# Mutational analysis of a minibinder against a core-binding domain protein

The target is the core-binding (CB) domain-containing protein from Enterobacteriaceae.

Target sequence: MEQGDRPVVFTQERQPEVTICSFSELVSSLLAEKVQTLKSSSYKDLSSSLNTVSRFLPEDMDLMSRSEWLAVRDAMLASEVRPSTINKLLTKAKMCLDYGLMNGQLEGRNPIERMKLTKDVDSKRRAFTDEELGETSCPGRG

Starting binder sequence: PEYRVFDINGRRMRFMVLEVMAEENRRRYRARASDGTIIYAEIIRLKSGQLFVRVRDENGRARLARLIQ

In silico complex, binder last:
Amino acid sequence: MEQGDRPVVFTQERQPEVTICSFSELVSSLLAEKVQTLKSSSYKDLSSSLNTVSRFLPEDMDLMSRSEWLAVRDAMLASEVRPSTINKLLTKAKMCLDYGLMNGQLEGRNPIERMKLTKDVDSKRRAFTDEELGETSCPGRG
Amino acid sequence: PEYRVFDINGRRMRFMVLEVMAEENRRRYRARASDGTIIYAEIIRLKSGQLFVRVRDENGRARLARLIQ
């Protein structure tokens, strides 16, 4: 939001905007950094995992919405991805959002919390847990 | 009239569809429950072939939702 108090400054500098970053842009930024620090196998695993996550979210994803990430998880379940694989994918997505938060590409709190699947469940019928229904943190409930 | 059933925050609710906007990979709905609750819903086909459900209330606030029918 622009404030009306700024002095008029004759410079070429543009003030950075808080922008909505796409997941693909965030992934590209993260992978560009990690290629310098990760072993080849770890880099390939991260890249493959994030590309897989990208197939389960819309292009206009609200990356800071917990409910939209739960919809991503639902889409993975509907595609019959195993719960253990879904949990690993969500961990990589969480790491990607943490990177965006650290770099100022995102603002707020990482919404990917306490949404891991605890058992091999039927993907078509899983009810929301009490924790998932409460968007605020409920420490100690899992 | 057209109806949809969404699970909103763990509760199944039946909505009468007031408006539909259809796009290639997305349908957008404005809909009303019998109690007057208005939602704006999107059902998006993902690259994986799966459906993504987005629901916002009339204040623009995101709601945890699943499409039931």

All structures and outcomes described here are computed, not measured, and each effect is judged at the modelled interface.

## Round 1. Ser48Asn/Leu64Met

The predicted effect of Ser48Asn/Leu64Met on binding is strongly detrimental relative to the starting design, which remains the template (the best design so far). In a binder loop, Asn48 still hydrogen-bonds to the backbone of target Arg55 but gives up serine's main-chain pairing and its packing against Arg55 and Phe56. Binder Met64 retains target Ser67 and Leu70 but loses Phe128, and the binder shifts. Either mutation could be responsible.

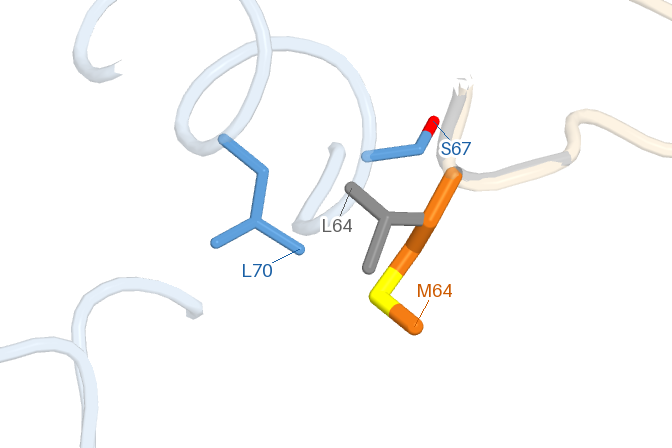
Leu64Met near target Ser67 and Leu70, with the old binder overlaid on the new pose (old side chain gray, new orange, target residues blue). Throughout, dashed lines are the polar contacts of just the one model drawn; a bond that most other predictions lack is treated as absent in the text.

## Round 2. Ser48Val

For this binder, Ser48Val is predicted to be roughly binding-neutral, and the template is unchanged. Valine still rests against target Arg55 and Phe56, although the pose moves and the hydrogen bonds to Arg55 disappear. Nonpolar packing may compensate for those bonds.

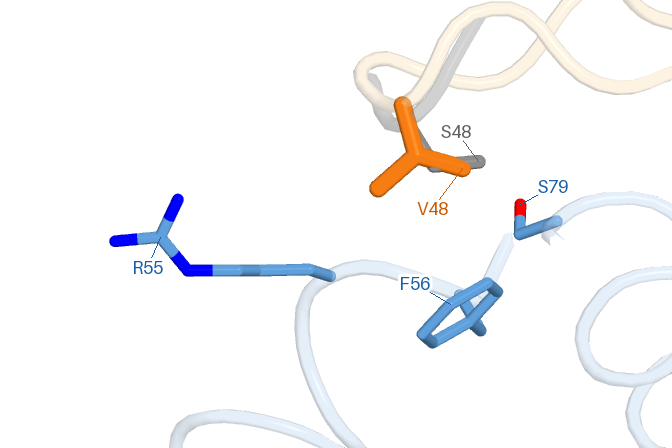
Ser48Val with target Arg55, Phe56 and Ser79.

## Round 3. Ser48Asp/Arg66Lys

Carrying Ser48Asp/Arg66Lys, the modelled complex appears far less stable than the template, and the binder cannot be placed reliably. In the template, Arg66 on binder strand 6 forms a salt bridge with target Asp74, lies against Phe128 and hydrogen-bonds to the Arg126 backbone. Lysine keeps the charge but lacks the flat guanidinium group that may support this combination. The new negative charge at binder position 48 could also contribute.

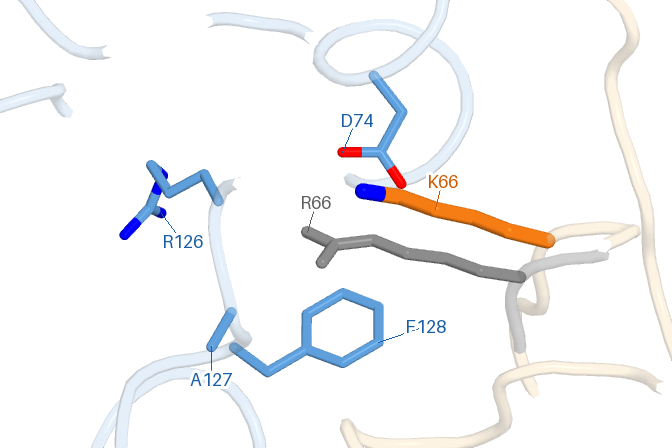
Arg66Lys laid onto the earlier pose, with target Asp74, Arg126, Ala127 and Phe128.

## Round 4. Phe52Ile

The computed effect of Phe52Ile on binding is severely detrimental, leaving no dependable pose. Phe52, on binder strand 5, covers a largely nonpolar target patch formed by Pro58, Met61, Glu68, Ala71 and Val72. Isoleucine is also hydrophobic but is smaller and branched, which suggests that the patch needs the breadth of the ring.

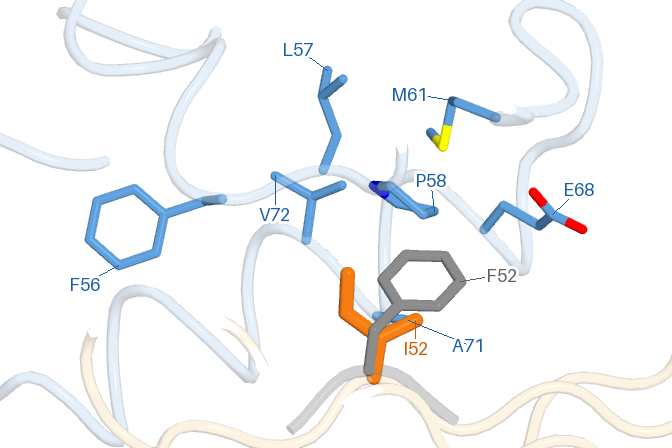
Phe52Ile laid onto the earlier pose, with target Pro58, Met61, Glu68, Ala71 and Val72.

## Round 5. Glu42Asp

Glu42Asp is predicted to hinder binding greatly. Glu42, on binder strand 4, lies near the similarly charged target Asp60, whereas the shorter aspartate has no persistent partner and the binder repositions. Separating like charges would ordinarily seem helpful, so the contacts do not explain this result.

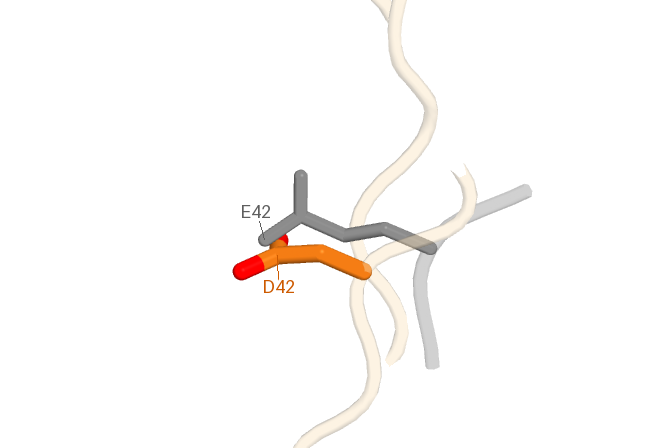
Glu42Asp, with no target residue near enough to draw.

## Round 6. Asp7Tyr/Val53Leu

With Asp7Tyr/Val53Leu, the predicted complex appears much less stable than the template. Binder Asp7 (strand 1) and Val53 (strand 5) only graze target Phe128 and Ala71, respectively, and neither replacement holds a contact. The binder moves, gaining contacts with target Glu68 and Ala75 while losing others with Arg55 and Ala78. The damage is probably indirect and cannot be assigned to either mutation.

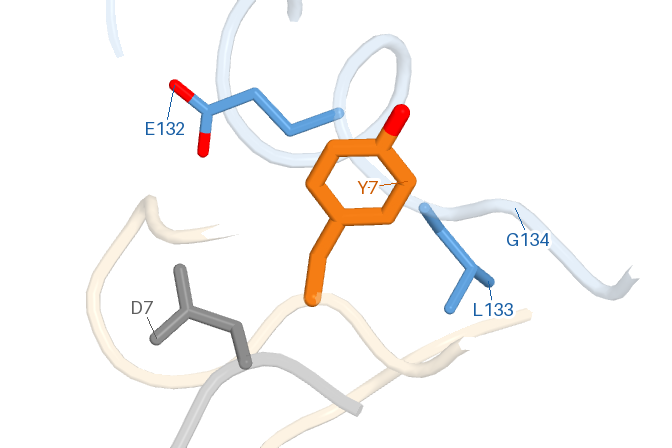
Asp7Tyr with target Glu132, Leu133 and Gly134.

## Round 7. Phe52Arg/Arg63Leu

The effect of Phe52Arg/Arg63Leu on predicted binding is highly unfavorable, and no well-defined pose emerges. A charged side chain replaces the ring that covers target Pro58, Met61 and Val72, while the binder loop loses an arginine that merely brushes target Ser67. Round 4 makes position 52 the likelier cause, although this pair does not isolate it.

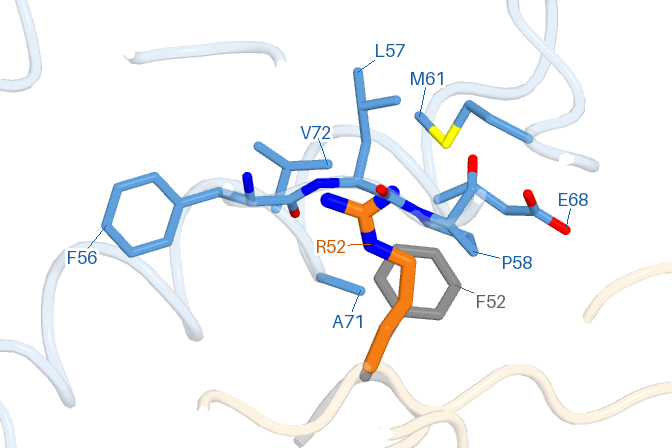
Phe52Arg laid onto the earlier pose, with target Pro58, Met61, Glu68 and Val72.

## Round 8. Met21Arg/Ser48Val

For this binder, Met21Arg/Ser48Val is predicted to help binding, and the variant becomes the template. As in round 2, Val48 packs against target Arg55 and Phe56 without serine's hydrogen bonds. Because Ser48Val alone is about neutral, the gain appears to depend on Met21Arg, at least in this combination. Position 21, on binder strand 2, has no lasting target contact before or after, so the mechanism is unclear.

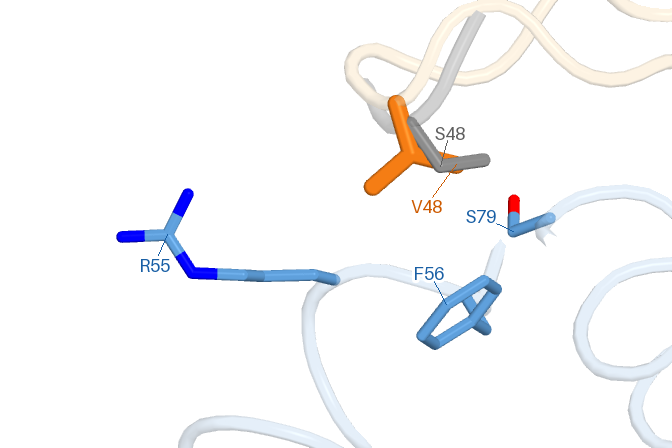
Ser48Val beside target Arg55, Phe56 and Ser79.

## Round 9. Glu19Gln

Carrying Glu19Gln, the modelled complex appears less stable than the new template. Glu19, on binder strand 2, has no regular target partner, and the neutral glutamine only skims target Pro7. The pose shifts, however: binder Leu64 and Arg66 both leave target Phe128, and Arg66 loses its bond to the target Arg126 backbone. These indirect losses may account for the decline.

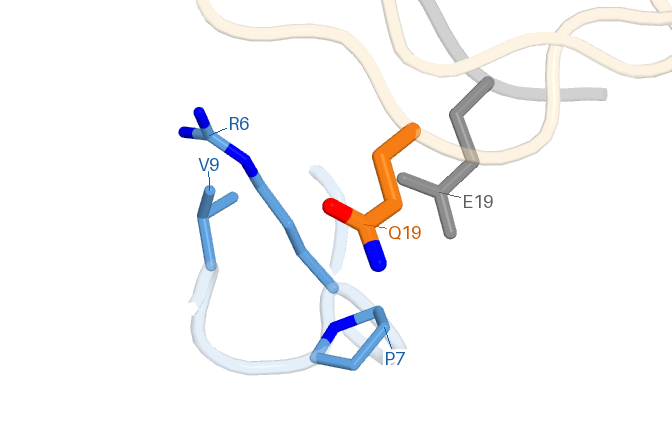
Glu19Gln with target Arg6, Pro7 and Val9.

## Round 10. Phe52Glu

The predicted effect of Phe52Glu on binding is strongly detrimental, and the binder's placement becomes uncertain. In the template's pose, a carboxylate would replace the ring against nonpolar target Pro58, Met61 and Val72, close to acidic Glu68. Lost packing, charge burial and repulsion are all plausible costs.

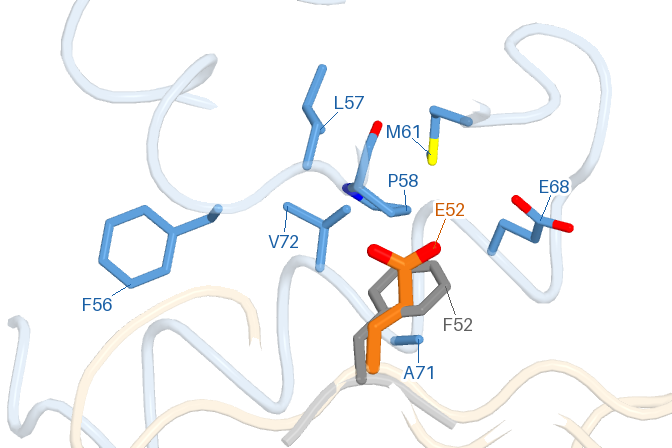
Phe52Glu laid onto the earlier pose, with target Pro58, Met61, Glu68 and Val72.

## Round 11. Gln50Ser

Gln50Ser is computed to help binding and is carried into the template. Gln50, on binder strand 5, lies across Ala75, Ala78 and Ser79 of a target helix. Serine packs against Ala75 alone but adds a hydrogen bond to its backbone. A short polar side chain may suit this spot because it can bond close to the helix with little flexibility to lose.

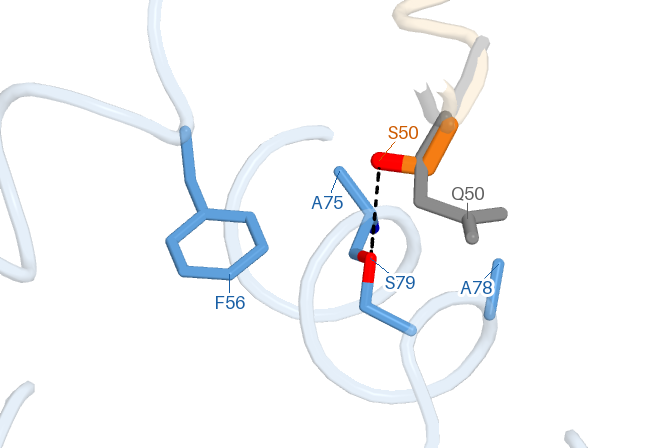
Gln50Ser with target Phe56, Ala75, Ala78 and Ser79.

## Round 12. Val48Asn

With Val48Asn, the predicted complex appears far less stable than the template. Asparagine restores a hydrogen bond to the backbone of target Arg55 but loses Phe56. As the pose moves, binder Leu46 leaves target Leu57, and binder Arg56 loses its salt bridge to target Glu68. Serine and valine both reach Phe56, whereas asparagine misses it here and in round 1, suggesting that this packing matters more than the bond.

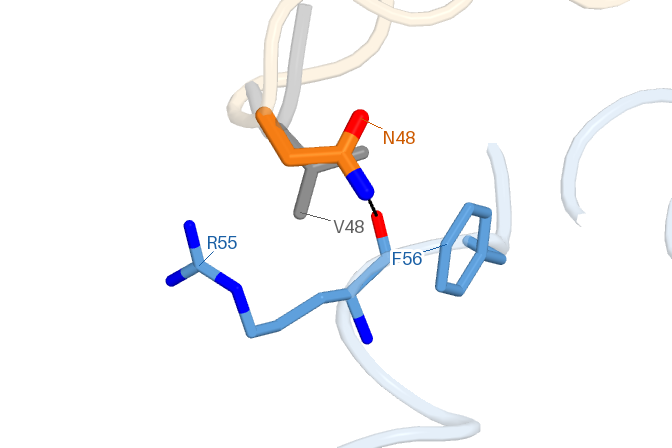
Val48Asn with target Arg55 and Phe56.

## Round 13. Val20His

The computed effect of Val20His on binding is approximately neutral, and the mutation is not retained. Neither side chain at this site on binder strand 2 consistently engages the target, which probably explains the tolerance.

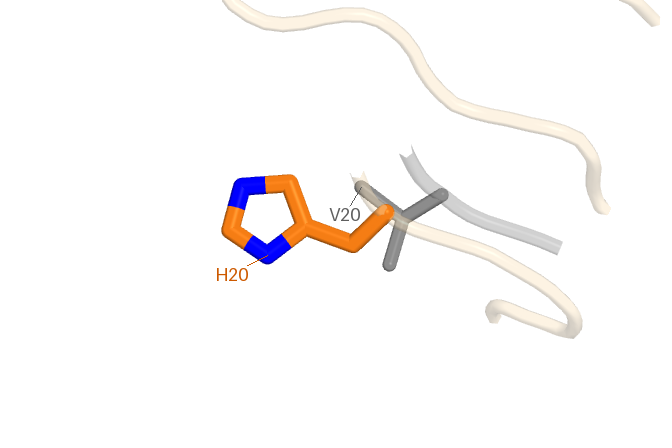
Val20His, with no target residue within drawing range.

## Round 14. Val53Phe

For this binder, Val53Phe is predicted to hinder binding. Like valine, the larger ring makes only marginal contact with target Ala71. The binder shifts, separating its Leu46 from target Leu57 and its Leu64 from target Ser67 and Phe128. Extra bulk here may disturb how the sheet sits, a reading also compatible with round 6.

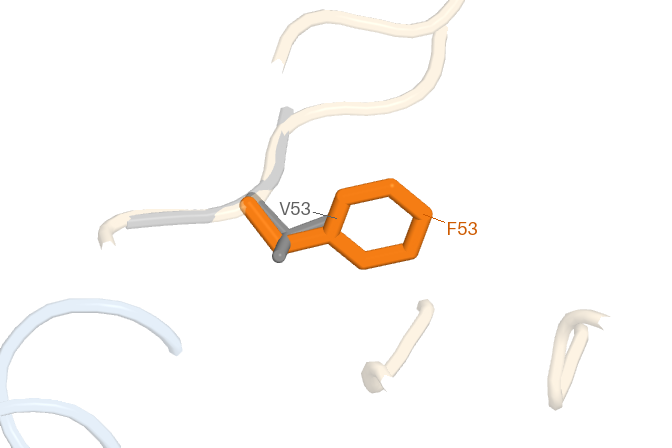
Val53Phe, with no target residue close enough to show.

## Round 15. Met16Arg

Carrying Met16Arg, the modelled complex appears about as stable as the template, which is kept. Neither residue at this position on binder strand 2 holds a target contact. Set beside round 8, the result suggests that adding positive charge to this strand is not a general route to improvement.

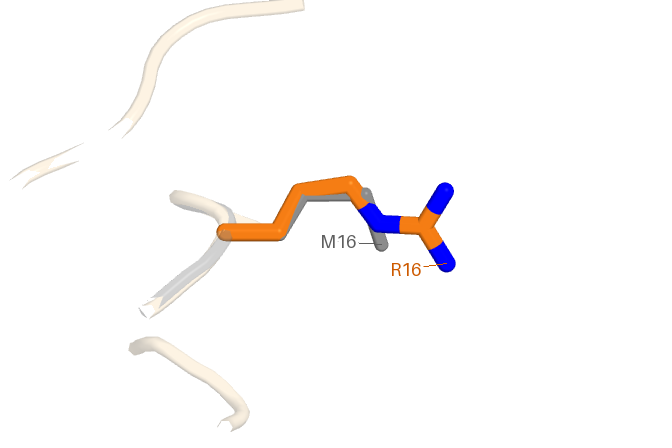
Met16Arg, with no target residue near enough to draw.

## Round 16. Ser50Arg/Arg63Leu

The predicted effect of Ser50Arg/Arg63Leu on binding is severely detrimental. Binder Arg50 trades serine's contacts with target Ala75 for packing on Ala78 and Ser79 and a hydrogen bond to the Ala78 backbone. Binder position 63 still only brushes target Ser67. Elsewhere, binder Leu64 loses target Ser67 and Phe128, and binder Arg66 loses its bond to target Arg126. The contributions of the two mutations cannot be separated.

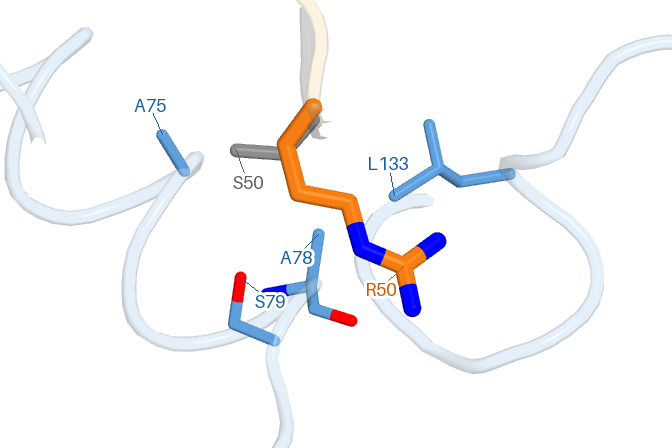
Ser50Arg with target Ala75, Ala78, Ser79 and Leu133.

## Round 17. Phe52Arg/Arg63Leu

On the current template, Phe52Arg/Arg63Leu is predicted to hinder binding greatly, again without a reliable pose. The mutations adopted since round 7 do not rescue this pair, probably because none replaces the aromatic packing around target Pro58, Met61 and Val72.

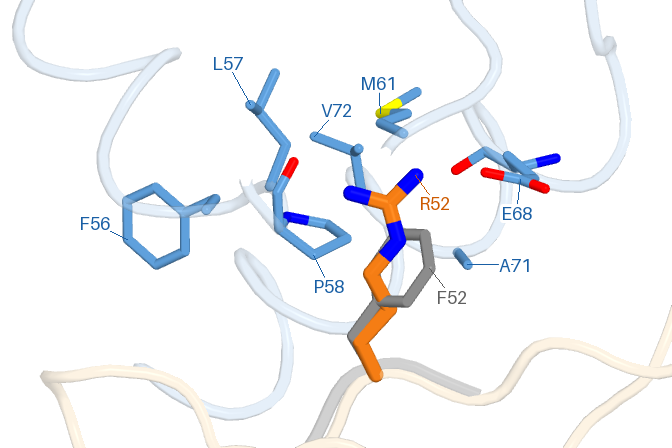
Phe52Arg laid onto the earlier pose, beside target Pro58, Met61, Glu68 and Val72.

## Round 18. Leu46Asn/Arg56Ala

With Leu46Asn/Arg56Ala, the computed complex appears much less stable than the template. Leu46, on binder strand 4, spans target Phe56, Leu57 and Pro58, but the polar asparagine retains only Phe56. On strand 5, Ala56 cannot form arginine's salt bridge to target Glu68. The shifted binder gains contacts from its Tyr40 to target Val8 and its Lys47 to target Arg55, evidently too little to compensate. Either mutation could dominate.

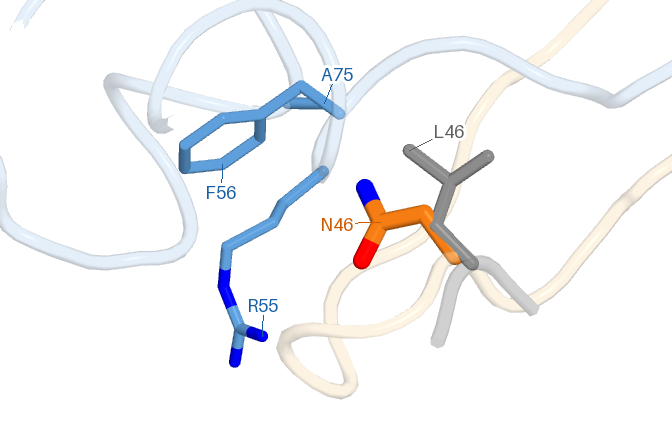
Leu46Asn with target Arg55, Phe56 and Ala75.

## Round 19. Phe52Trp/Leu67Phe

The effect of Phe52Trp/Leu67Phe on predicted binding is detrimental. Binder Trp52 covers the same target residues as phenylalanine, while Phe67 on strand 6 loses leucine's glancing contact with target Arg125. The pose moves, drawing binder Leu64 and Arg66 off target Phe128 and breaking the bond to target Arg126. The patch seems able to accept another aromatic ring, but either enlargement could cause the displacement.

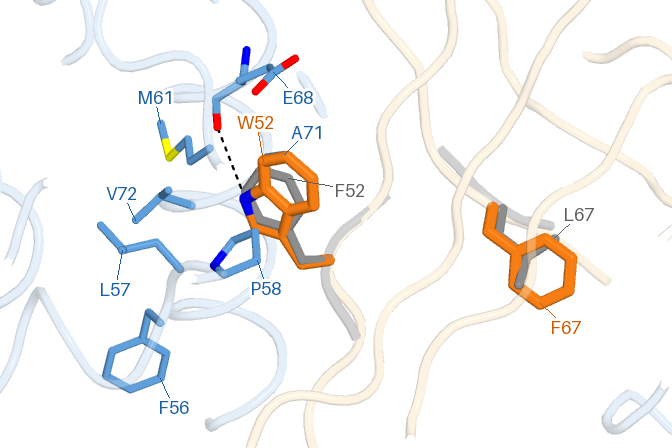
Phe52Trp/Leu67Phe with target Pro58, Met61, Glu68, Ala71 and Val72.

## Final design and target preferences

The best design is the template established in round 11. It carries Met21Arg/Ser48Val/Gln50Ser, has a confidently modelled interface, and is predicted to bind far better than the starting design.

Final binder sequence: PEYRVFDINGRRMRFMVLEVRAEENRRRYRARASDGTIIYAEIIRLKVGSLFVRVRDENGRARLARLIQ

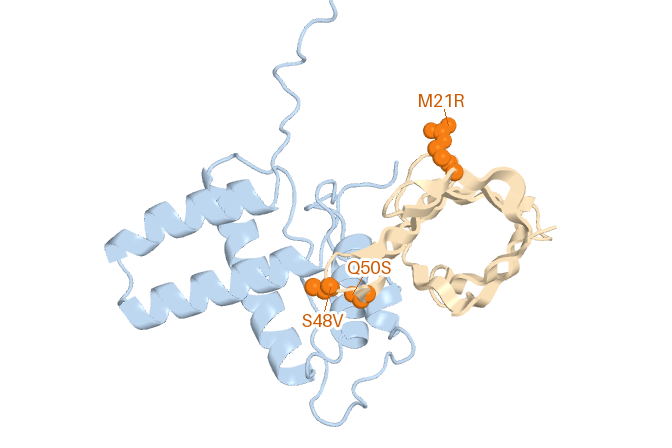
The final complex, with the target pale blue, the binder pale orange and the side chains that differ from the start as orange spheres.

The predictions favor a nonpolar center, with binder Phe52 over target Pro58, Met61, Ala71 and Val72, and binder Ile44 and Leu46 extending the packing along target residues 56 to 58. Beside it, they favor compact binder residues: valine or serine at position 48 to reach target Phe56, and serine at position 50 to bond with the backbone of target Ala75.

The favored design also meets the target's acidic residues with arginines. Binder Arg26 and Arg54, neither mutated here, pair with target Asp60, Arg54 and Arg56 with target Glu68, and Arg66 with target Asp74. Binder Leu64 and Arg66 also rest on target Phe128, a contact that many poorer variants lose. Arg21 and Glu42 are preferred in the binder for reasons the contacts do not reveal.

The predictions argue against smaller or charged residues at binder position 52, asparagine at 48, aspartate at 42 and added bulk at 53. They also call for caution at the margins, where even a conservative mutation can shift the whole binder and undo contacts elsewhere.